Engineer: An exposed phenylalanine stands out on a loop of our target, a portion of the plant steroid receptor BRASSINOSTEROID INSENSITIVE 1 from Oleaceae.

Target: MQQILLNNKNFAGSIPPSLCNNSKLQTLQMDYNFINGNIPQEIGNHSDLESISVKYNLLIGSIPFGIFNMSYLRVLDFSANSLSRMLPENMCDNIQKLTEIYLSLNQLSGQIPSNIYKCRNLEGLSLSYNHFSGSIP

Starting minibinder: MKKFSKEQRKELAKLAEQQAEFLSELIDQKKKNGNYEESELEELKETLKYYQNMAQYLEDGDDDDDDFDFFFLQ

Folding the sequences together gives this model.
């Protein structure tokens, strides 16, 4: 089991794409830092990640849709950043093990995906304090 | 380990300030509507303070020469 646990360590800069090449990494935590820039598109290519948390940082841009094809992902927490744009309509089609998703306090927009009920193992969900429109499906 | 310039720290501080403005607007909207729980409002206020403190921290380092508090991810 390989982990990167760097919460509250005064890290800045962007998440390097090379981090996504570590095929043995299962847990990434970089909460409470000054991490900025976009989440690299390459993160979705990592098949073994189970937990990603980068809350209370300065991330911008969209969430790469490939994250929602990471079949071992159980926990995703990007709360309190400046992430924008939409979640994919098919968010829950290929992410069978997801138990927790926290995306509150961002600038996400569009509708909450209607297929969210397909994330059958969800135990924690927060999409609060964003720019979502419409009704919860 | 990388050093961050005054300009990079100001840019980060600006991002923190923008997030604080977003949170301040959310708090104002909640107060205007009057339909909120005390614990919900307190959570937003604590998050607002977090980003205000972050912005202040990033700006204060510029006054005393370059600080080496920041680490670049590898």
């Amino acid at each position: 089991m390989q982990q990167i646990l760097l919460n509250n360590k005064n890290f800045a800069g962007s998440i390097p794409p090379s981090l996504c090449n570590n095929s043995k990494l299962q847990t990434l935590q970089m909460d409470y830092n000054f991490i900025n820039g976009n989440i690299p598109q390459e993160i979705g290519n990592h098949s073994d990640l189970e937990s990603i948390s980068v809350k209370y940082n300065l991330l911008i841009g969209s969430i790469p849709f490939g994250i929602f094809n990471m079949s071992y992902l159980r926990v995703l927490d990007f709360s309190a950043n400046s992430l924008s744009r939409m979640l994919p309509e098919n968010m829950c089609d290929n992410i069978q093990k997801l138990t927790e998703i926290y995306l509150s306090l961002n600038q996400l927009s569009g509708q909450i995906p209607s297929n969210i009920y397909k994330c059958r193992n969800l135990e924690g969900l927060s999409l609060s304090y964003n720019h979502f429109s419409g009704s919860i499906p | 380990m990388k050093k961050f310039s005054k300009e990079q720290r100001k840019e980060l501080a600006k991002l923190a300030e923008q997030q604080a403005e977003f949170l301040s607007e959310l708090i104002d909207q909640k107060k205007k509507n009057g339909n909120y729980e005390e614990s919900e409002l307190e959570e937003l206020k604590e998050t607002l303070k977090y980003y205000q403190n972050m912005a202040q921290y990033l700006e204060d380092g510029d006054d005393d020469d370059d600080d080496f508090d920041f680490f670049f991810l590898q």

Analyst: That is the target's Phe34, which meets the binder's second helix and tail. The structures and outcomes here are model predictions, plausible but never measured.

Engineer: In the binder's tail, Phe68 has no lasting contact and Gln74 grazes the target's Pro16 and Ser18. Does F68V/Q74V reduce predicted affinity?

Analyst: No, it raises it, making this mutant the current lead. Val68 rests against the target's Phe34, Val74 forms a backbone hydrogen bond to Ser18, and the binder's Asp69 pairs its backbone with the target's Asn10. The tail probably seats better, despite losing some contacts elsewhere.

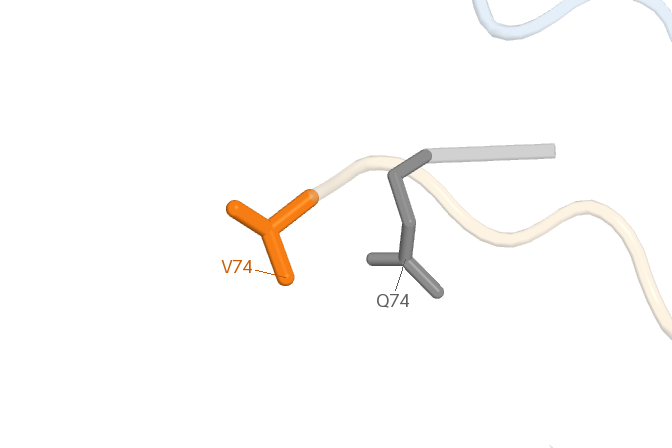
Q74V, with the old binder overlaid on the new pose and no target residue near enough to draw; close-ups show old side chains gray, new ones orange and target residues blue. These views use one predicted model apiece and draw its polar contacts as dashes; a bond that most other predictions lack is treated as absent in the text.

Engineer: Our Thr47 hydrogen-bonds to the target's Tyr56 and touches Leu105, while our Asp67 skims Asn10. Does T47L/D67Q weaken modelled binding?

Analyst: Yes, it does. Leu47 still touches Tyr56 but has no hydroxyl to bond with, and Gln67 makes no stable contact. The missing bond may be the cost, though either substitution could contribute.

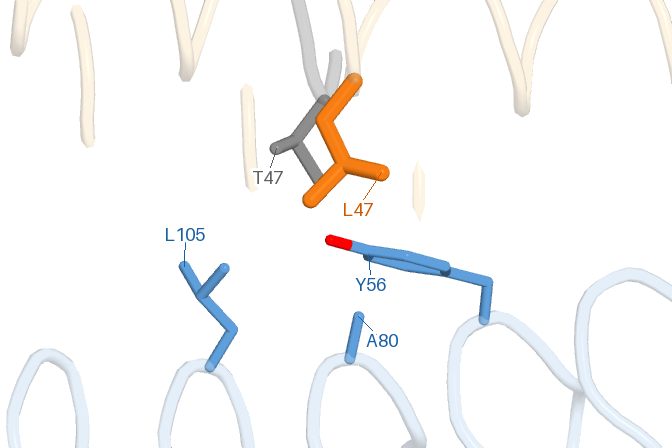
T47L beside the target's Tyr56, Ala80 and Leu105.

Engineer: Our Leu23 brushes the target's Leu105. Our Asp69 pairs backbones with Asn10 and Ala12 and touches Phe11. Would swapping the current lead for L23I/D69Q improve our hit?

Analyst: Yes, a predicted improvement, so both carry forward. Gln69 keeps the same contacts, Ile23 has no steady partner, and our Phe71 gains the target's Ile4. That explains little, although removing a charge from the acidic tail might help.

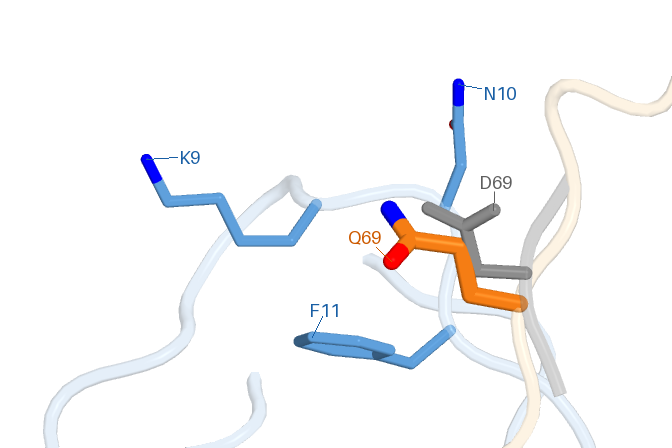
D69Q with the target's Lys9, Asn10 and Phe11.

Engineer: Our Tyr51 lies against the target's Tyr56, Leu58 and Ala80, and hydrogen-bonds to the backbone of Asn57 and Ala80. Our Val74 now has no firm contact. What is expected of Y51L/V74E?

Analyst: Binding is likely much impaired. Neither new residue holds on to the target. Leucine presumably cannot fill the ring's space, though the added charge may also hurt.

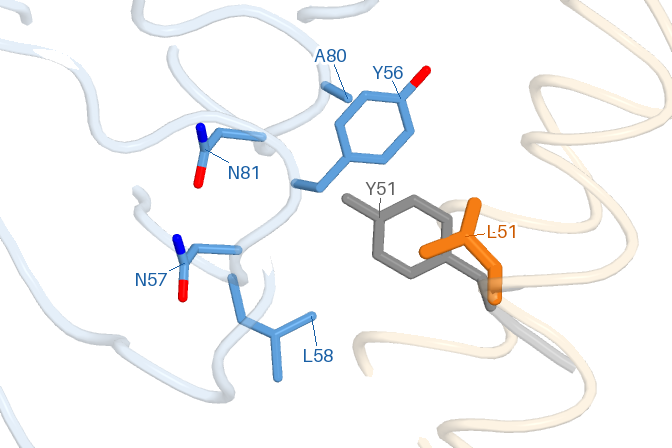
Y51L among the target's Tyr56, Asn57, Leu58, Ala80 and Asn81.

Engineer: Our Ala16 grazes the target's Leu58, our Phe22 meets Asn106 and His131, and our Val68 meets Phe34. Would A16S/F22A/V68F bind more strongly or weakly?

Analyst: Far more weakly, by prediction. Ser16 still grazes Leu58, but Ala22 and Phe68 lose their partners, and our Gln69 loses its backbone pairing. Both the first helix and the tail seem to loosen.

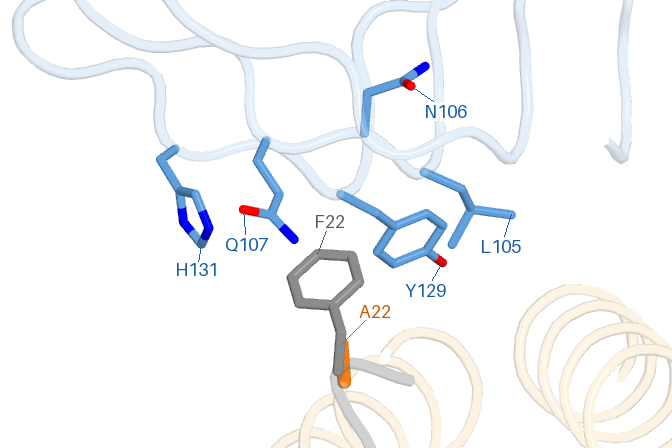
F22A facing the target's Leu105, Asn106, Gln107, Tyr129 and His131.

Engineer: Our Tyr57 hydrogen-bonds to the target's Asn10 and leans on Phe34, and Ala16 is as before. Does A16V/Y57L disrupt association?

Analyst: Yes, severely, in the model. Leu57 keeps Phe34 but loses the bond. Val16 presses on the target's Leu58, from which our Leu12 and Tyr51 disengage. Crowding and the lost hydroxyl are both plausible causes.

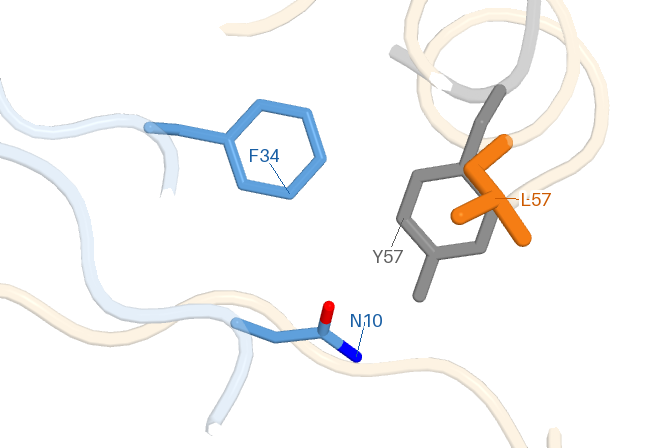
Y57L near the target's Asn10 and Phe34.

Engineer: Our own Leu58 touches the target's Phe34, and our Phe22 still meets Asn106 and His131. Does F22Y/L58M lower affinity?

Analyst: Yes, it is predicted to. Met58 retains Phe34, while Tyr22 keeps His131 and hydrogen-bonds to the backbone of Asn106 and Tyr129. The contacts don't explain the decline, and extra hydrogen bonds evidently guarantee nothing.

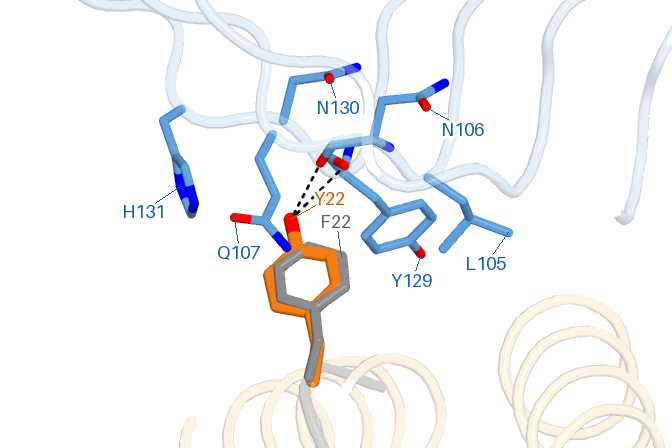
F22Y with the target's Leu105, Asn106, Gln107, Tyr129, Asn130 and His131.

Engineer: Our Gln19 hydrogen-bonds to the target's Ser82 and the backbone of Asn81 and Leu105. Our Leu26 touches Tyr129, and our Phe71 sits among Ile4, Leu6, Phe11, Pro16, Leu19 and Met30. Does Q19M/L26I/F71L weaken binding?

Analyst: No, it strengthens modelled binding and becomes the current lead. Met19 lies against Ala80 and Asn81, and Ile26 keeps Tyr129. Leu71 nestles among Phe11, Pro16, Met30 and Ile35, retaining a backbone bond to Ala12, and our Leu73 gains one to Ser18. Leucine may fit this hydrophobic patch better, but its effect isn't isolated.

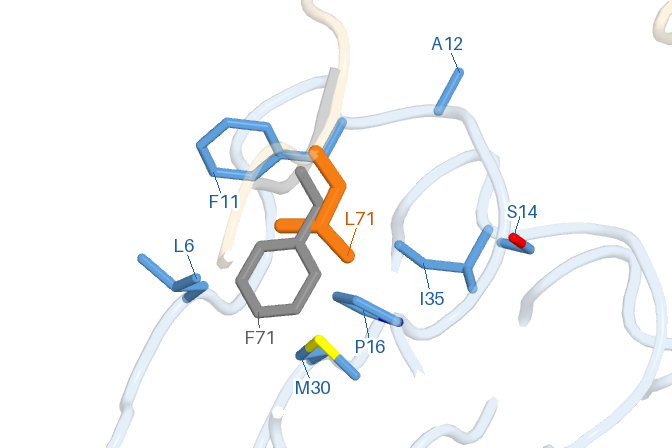
F71L amid the target's Leu6, Phe11, Ala12, Ser14, Pro16, Met30 and Ile35.

Engineer: Our Phe22 now covers the target's Leu105, Asn106 and Gln107, with our Val68 on Phe34. Would F22P/V68T be an upgrade?

Analyst: No, a predicted setback. Thr68 keeps Phe34, but Pro22 only skims Gln107. Proline removes the ring's broad surface and may distort the helix.

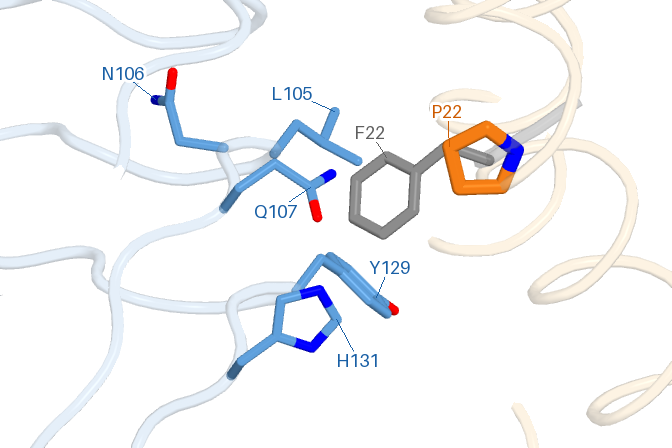
F22P opposite the target's Leu105, Asn106, Gln107, Tyr129 and His131.

Engineer: Our Leu15 touches the target's Leu58, and our Ile26 and Leu44 touch Tyr129. What is the outlook for L15V/I26F/L44P?

Analyst: Likely impaired binding. The replacements keep those partners, but our Lys30 leaves Tyr129 and our Glu40 trades its hydrogen bond there for one involving backbone. A helical proline or the bulkier Phe26 could be shifting this end.

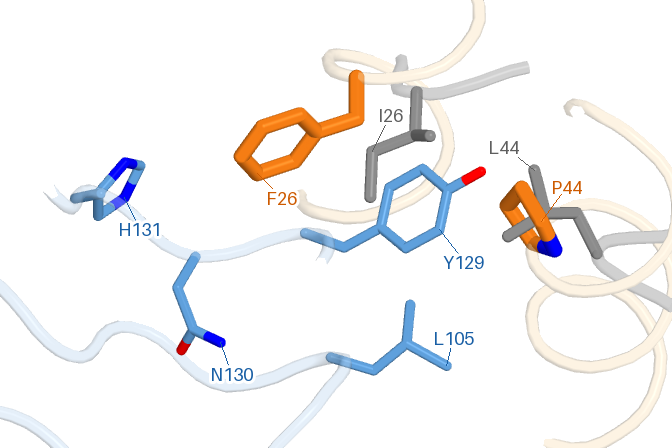
I26F/L44P near the target's Leu105, Tyr129, Asn130 and His131.

Engineer: Our Met19 rests on the target's Ala80 and Asn81, and our Tyr51 has its ring contacts and bonds to the target's backbone. Is M19Q/Y51F stronger or weaker?

Analyst: Neither; predicted binding is comparable, and the current lead stays. Gln19 recovers its hydrogen bonds. Phe51 loses tyrosine's but keeps Tyr56, Leu58 and Ala80, suggesting that the ring matters more than the hydroxyl.

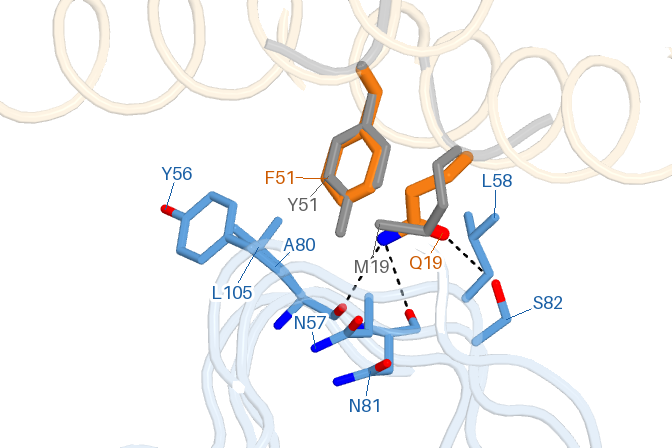
M19Q/Y51F with the target's Tyr56, Asn57, Leu58, Ala80, Asn81, Ser82 and Leu105.

Engineer: Our Thr47 touches and hydrogen-bonds to the target's Tyr56, with Met19 as before. Does M19Q/T47S disrupt association?

Analyst: No, it looks unaffected in the model. Ser47 preserves both interactions, and Gln19 again bonds to Asn81, Ser82 and Leu105. Polar bonding and methionine's packing seem about equally useful there.

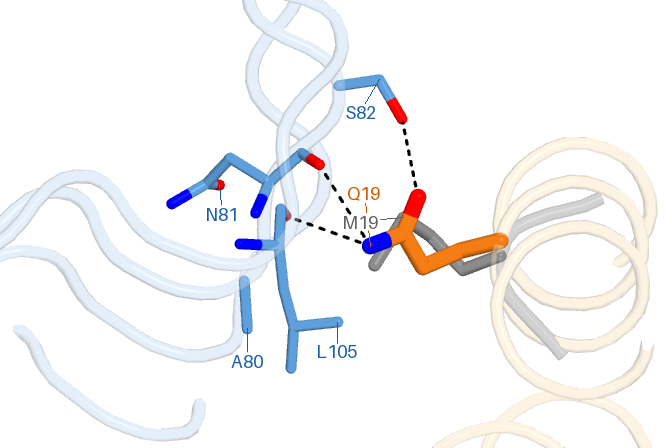
M19Q beside the target's Ala80, Asn81, Ser82 and Leu105.

Engineer: Our Leu48 has no persistent target contact, unlike Thr47 on Tyr56. Does T47S/L48A reduce affinity?

Analyst: No, predicted affinity stays about level. Ser47 keeps the hydrogen bond and Ala48 remains out of contact, so the trimmed bulk appears dispensable.

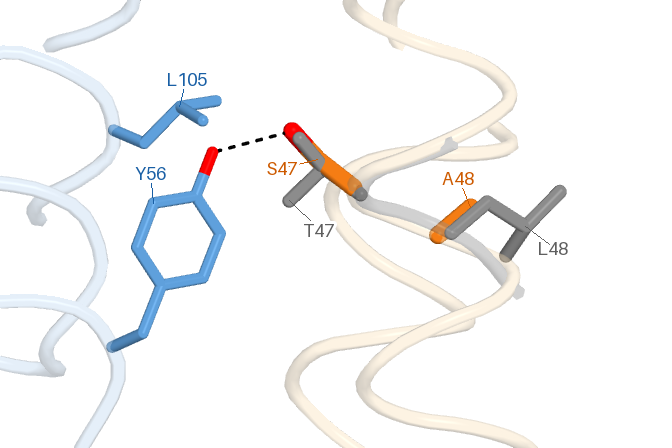
T47S/L48A with the target's Tyr56 and Leu105.

Engineer: Our Phe4 touches the target's Ala12, our Leu15 touches Leu58, and our Phe22 spans Leu105 to Gln107. Does F4Y/L15V/F22L weaken binding?

Analyst: Yes, a large drop is predicted. Tyr4 and Val15 keep their partners, but Leu22 reaches only Gln107. I suspect the missing ring, though the other substitutions may share the blame.

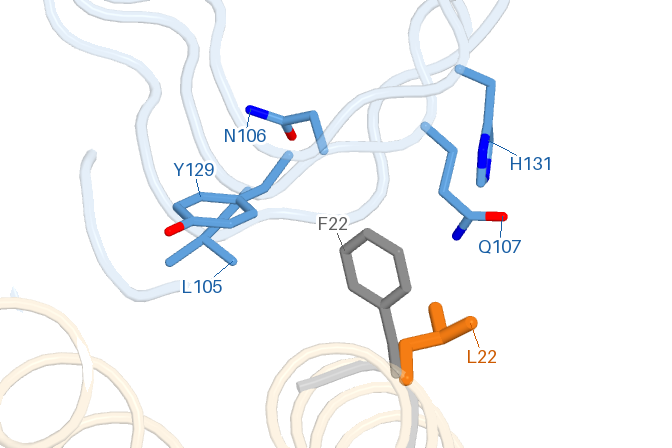
F22L facing the target's Leu105, Asn106, Gln107, Tyr129 and His131.

Engineer: With our Leu15 on the target's Leu58 and our Met19 on Ala80 and Asn81, would switching to L15G/M19Q help?

Analyst: No, the model makes it a lateral change. Gly15 hardly reaches Leu58, while Gln19 restores its hydrogen bonds. Leu15's contact seems expendable, at least alongside glutamine.

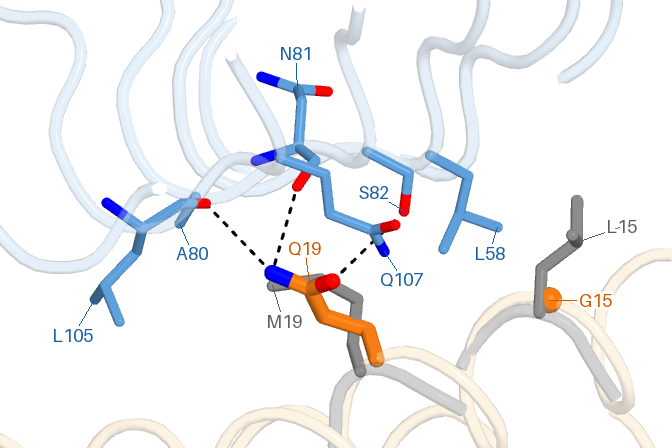
L15G/M19Q with the target's Leu58, Ala80, Asn81, Ser82, Leu105 and Gln107.

Engineer: Our Glu11 has no regular partner, while our Tyr51 engages the target's Tyr56, Asn57, Leu58 and Ala80. What should we expect from E11Q/Y51F?

Analyst: Likely comparable binding. Gln11 stays unengaged, and Phe51 retains Tyr56 and Ala80. The hydroxyl again looks optional, this time without Gln19 to compensate.

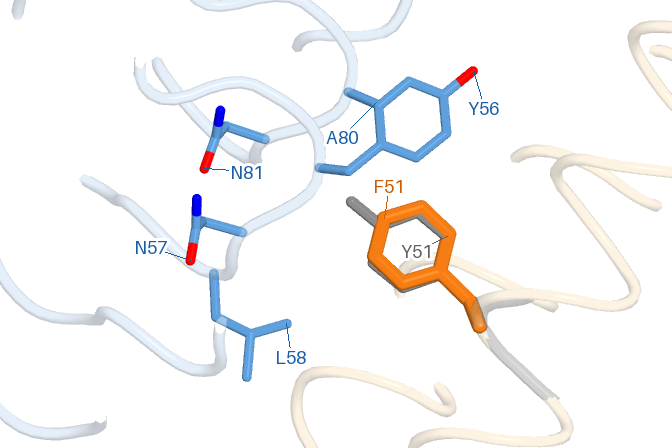
Y51F among the target's Tyr56, Asn57, Leu58, Ala80 and Asn81.

Engineer: Our Asp62 makes no lasting contact, and Thr47 bonds to the target's Tyr56. Would T47S/D62E be stronger or weaker?

Analyst: Neither, by prediction. Ser47 maintains the bond, and Glu62 keeps the charge without finding a partner, so little changes.

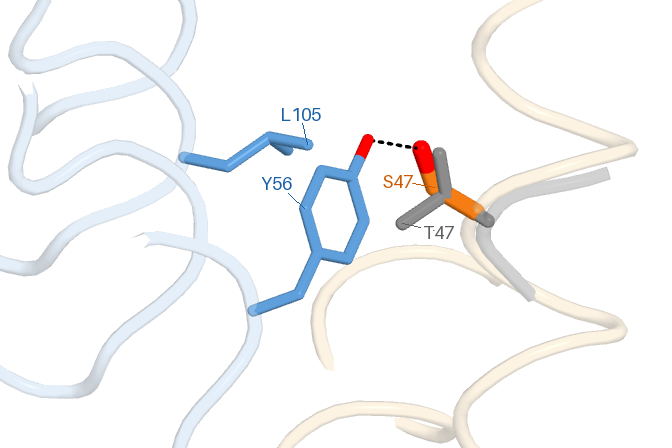
T47S near the target's Tyr56 and Leu105.

Engineer: Our Phe70 only brushes the target's Phe11 and Ala12, with Thr47 still on Tyr56. Does T47S/F70V disrupt association?

Analyst: No, modelled association is essentially unchanged. Ser47 holds Tyr56 and Val70 brushes the same residues, so that ring probably contributes little.

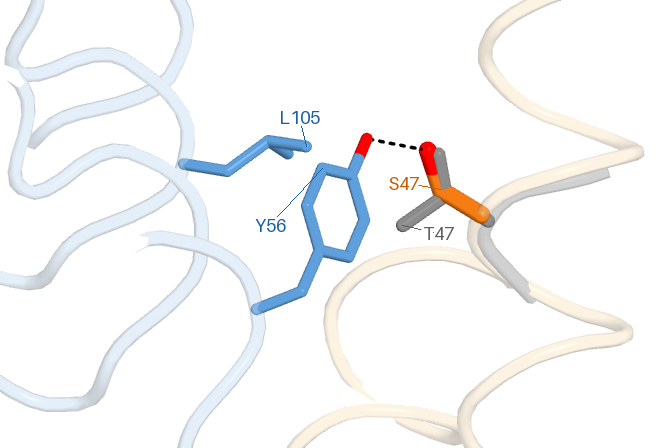
T47S alongside the target's Tyr56 and Leu105.

Engineer: Which design comes out best, then?

Analyst: The current lead, Q19M/L23I/L26I/F68V/D69Q/F71L/Q74V, which is predicted to bind far better than the start, with a confidently modelled interface.

Final sequence: MKKFSKEQRKELAKLAEQMAEFISEIIDQKKKNGNYEESELEELKETLKYYQNMAQYLEDGDDDDDDVQFLFLV

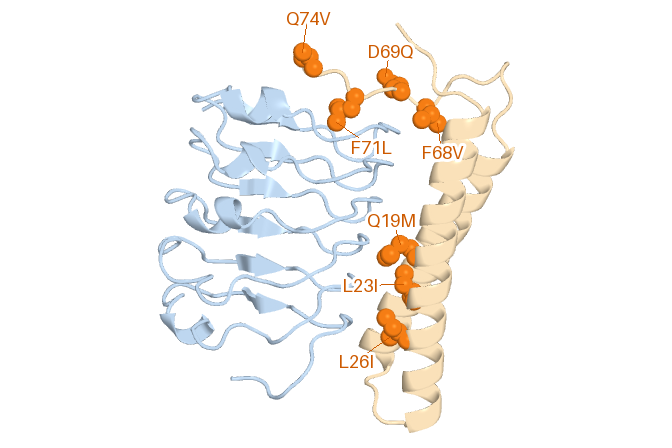
The whole final complex, with the target pale blue, the binder pale orange and side chains that differ from the start as orange spheres.

Engineer: What does this target want from a binder?

Analyst: The substitutions came in groups, so individual roles are inferred. On the binder's helices, the predictions favor phenylalanine at 22 against the target's Leu105 to Gln107, an aromatic ring at 51 by Tyr56 and Ala80, and a small hydroxyl residue at 47 for Tyr56. Methionine or glutamine serves at 19, and Ile26 and Leu44 cover the target's Tyr129. Around the target's Phe34, they favor keeping our Tyr57 and Val68. The tail does well pairing its backbone with the target's Asn10 and Ala12 and placing Leu71 in the hydrophobic patch by Phe11.

Binder positions 11, 48, 62 and 70 look tolerant. The predictions discourage helical prolines, replacing Phe22, and putting leucine at 47, 51 or 57.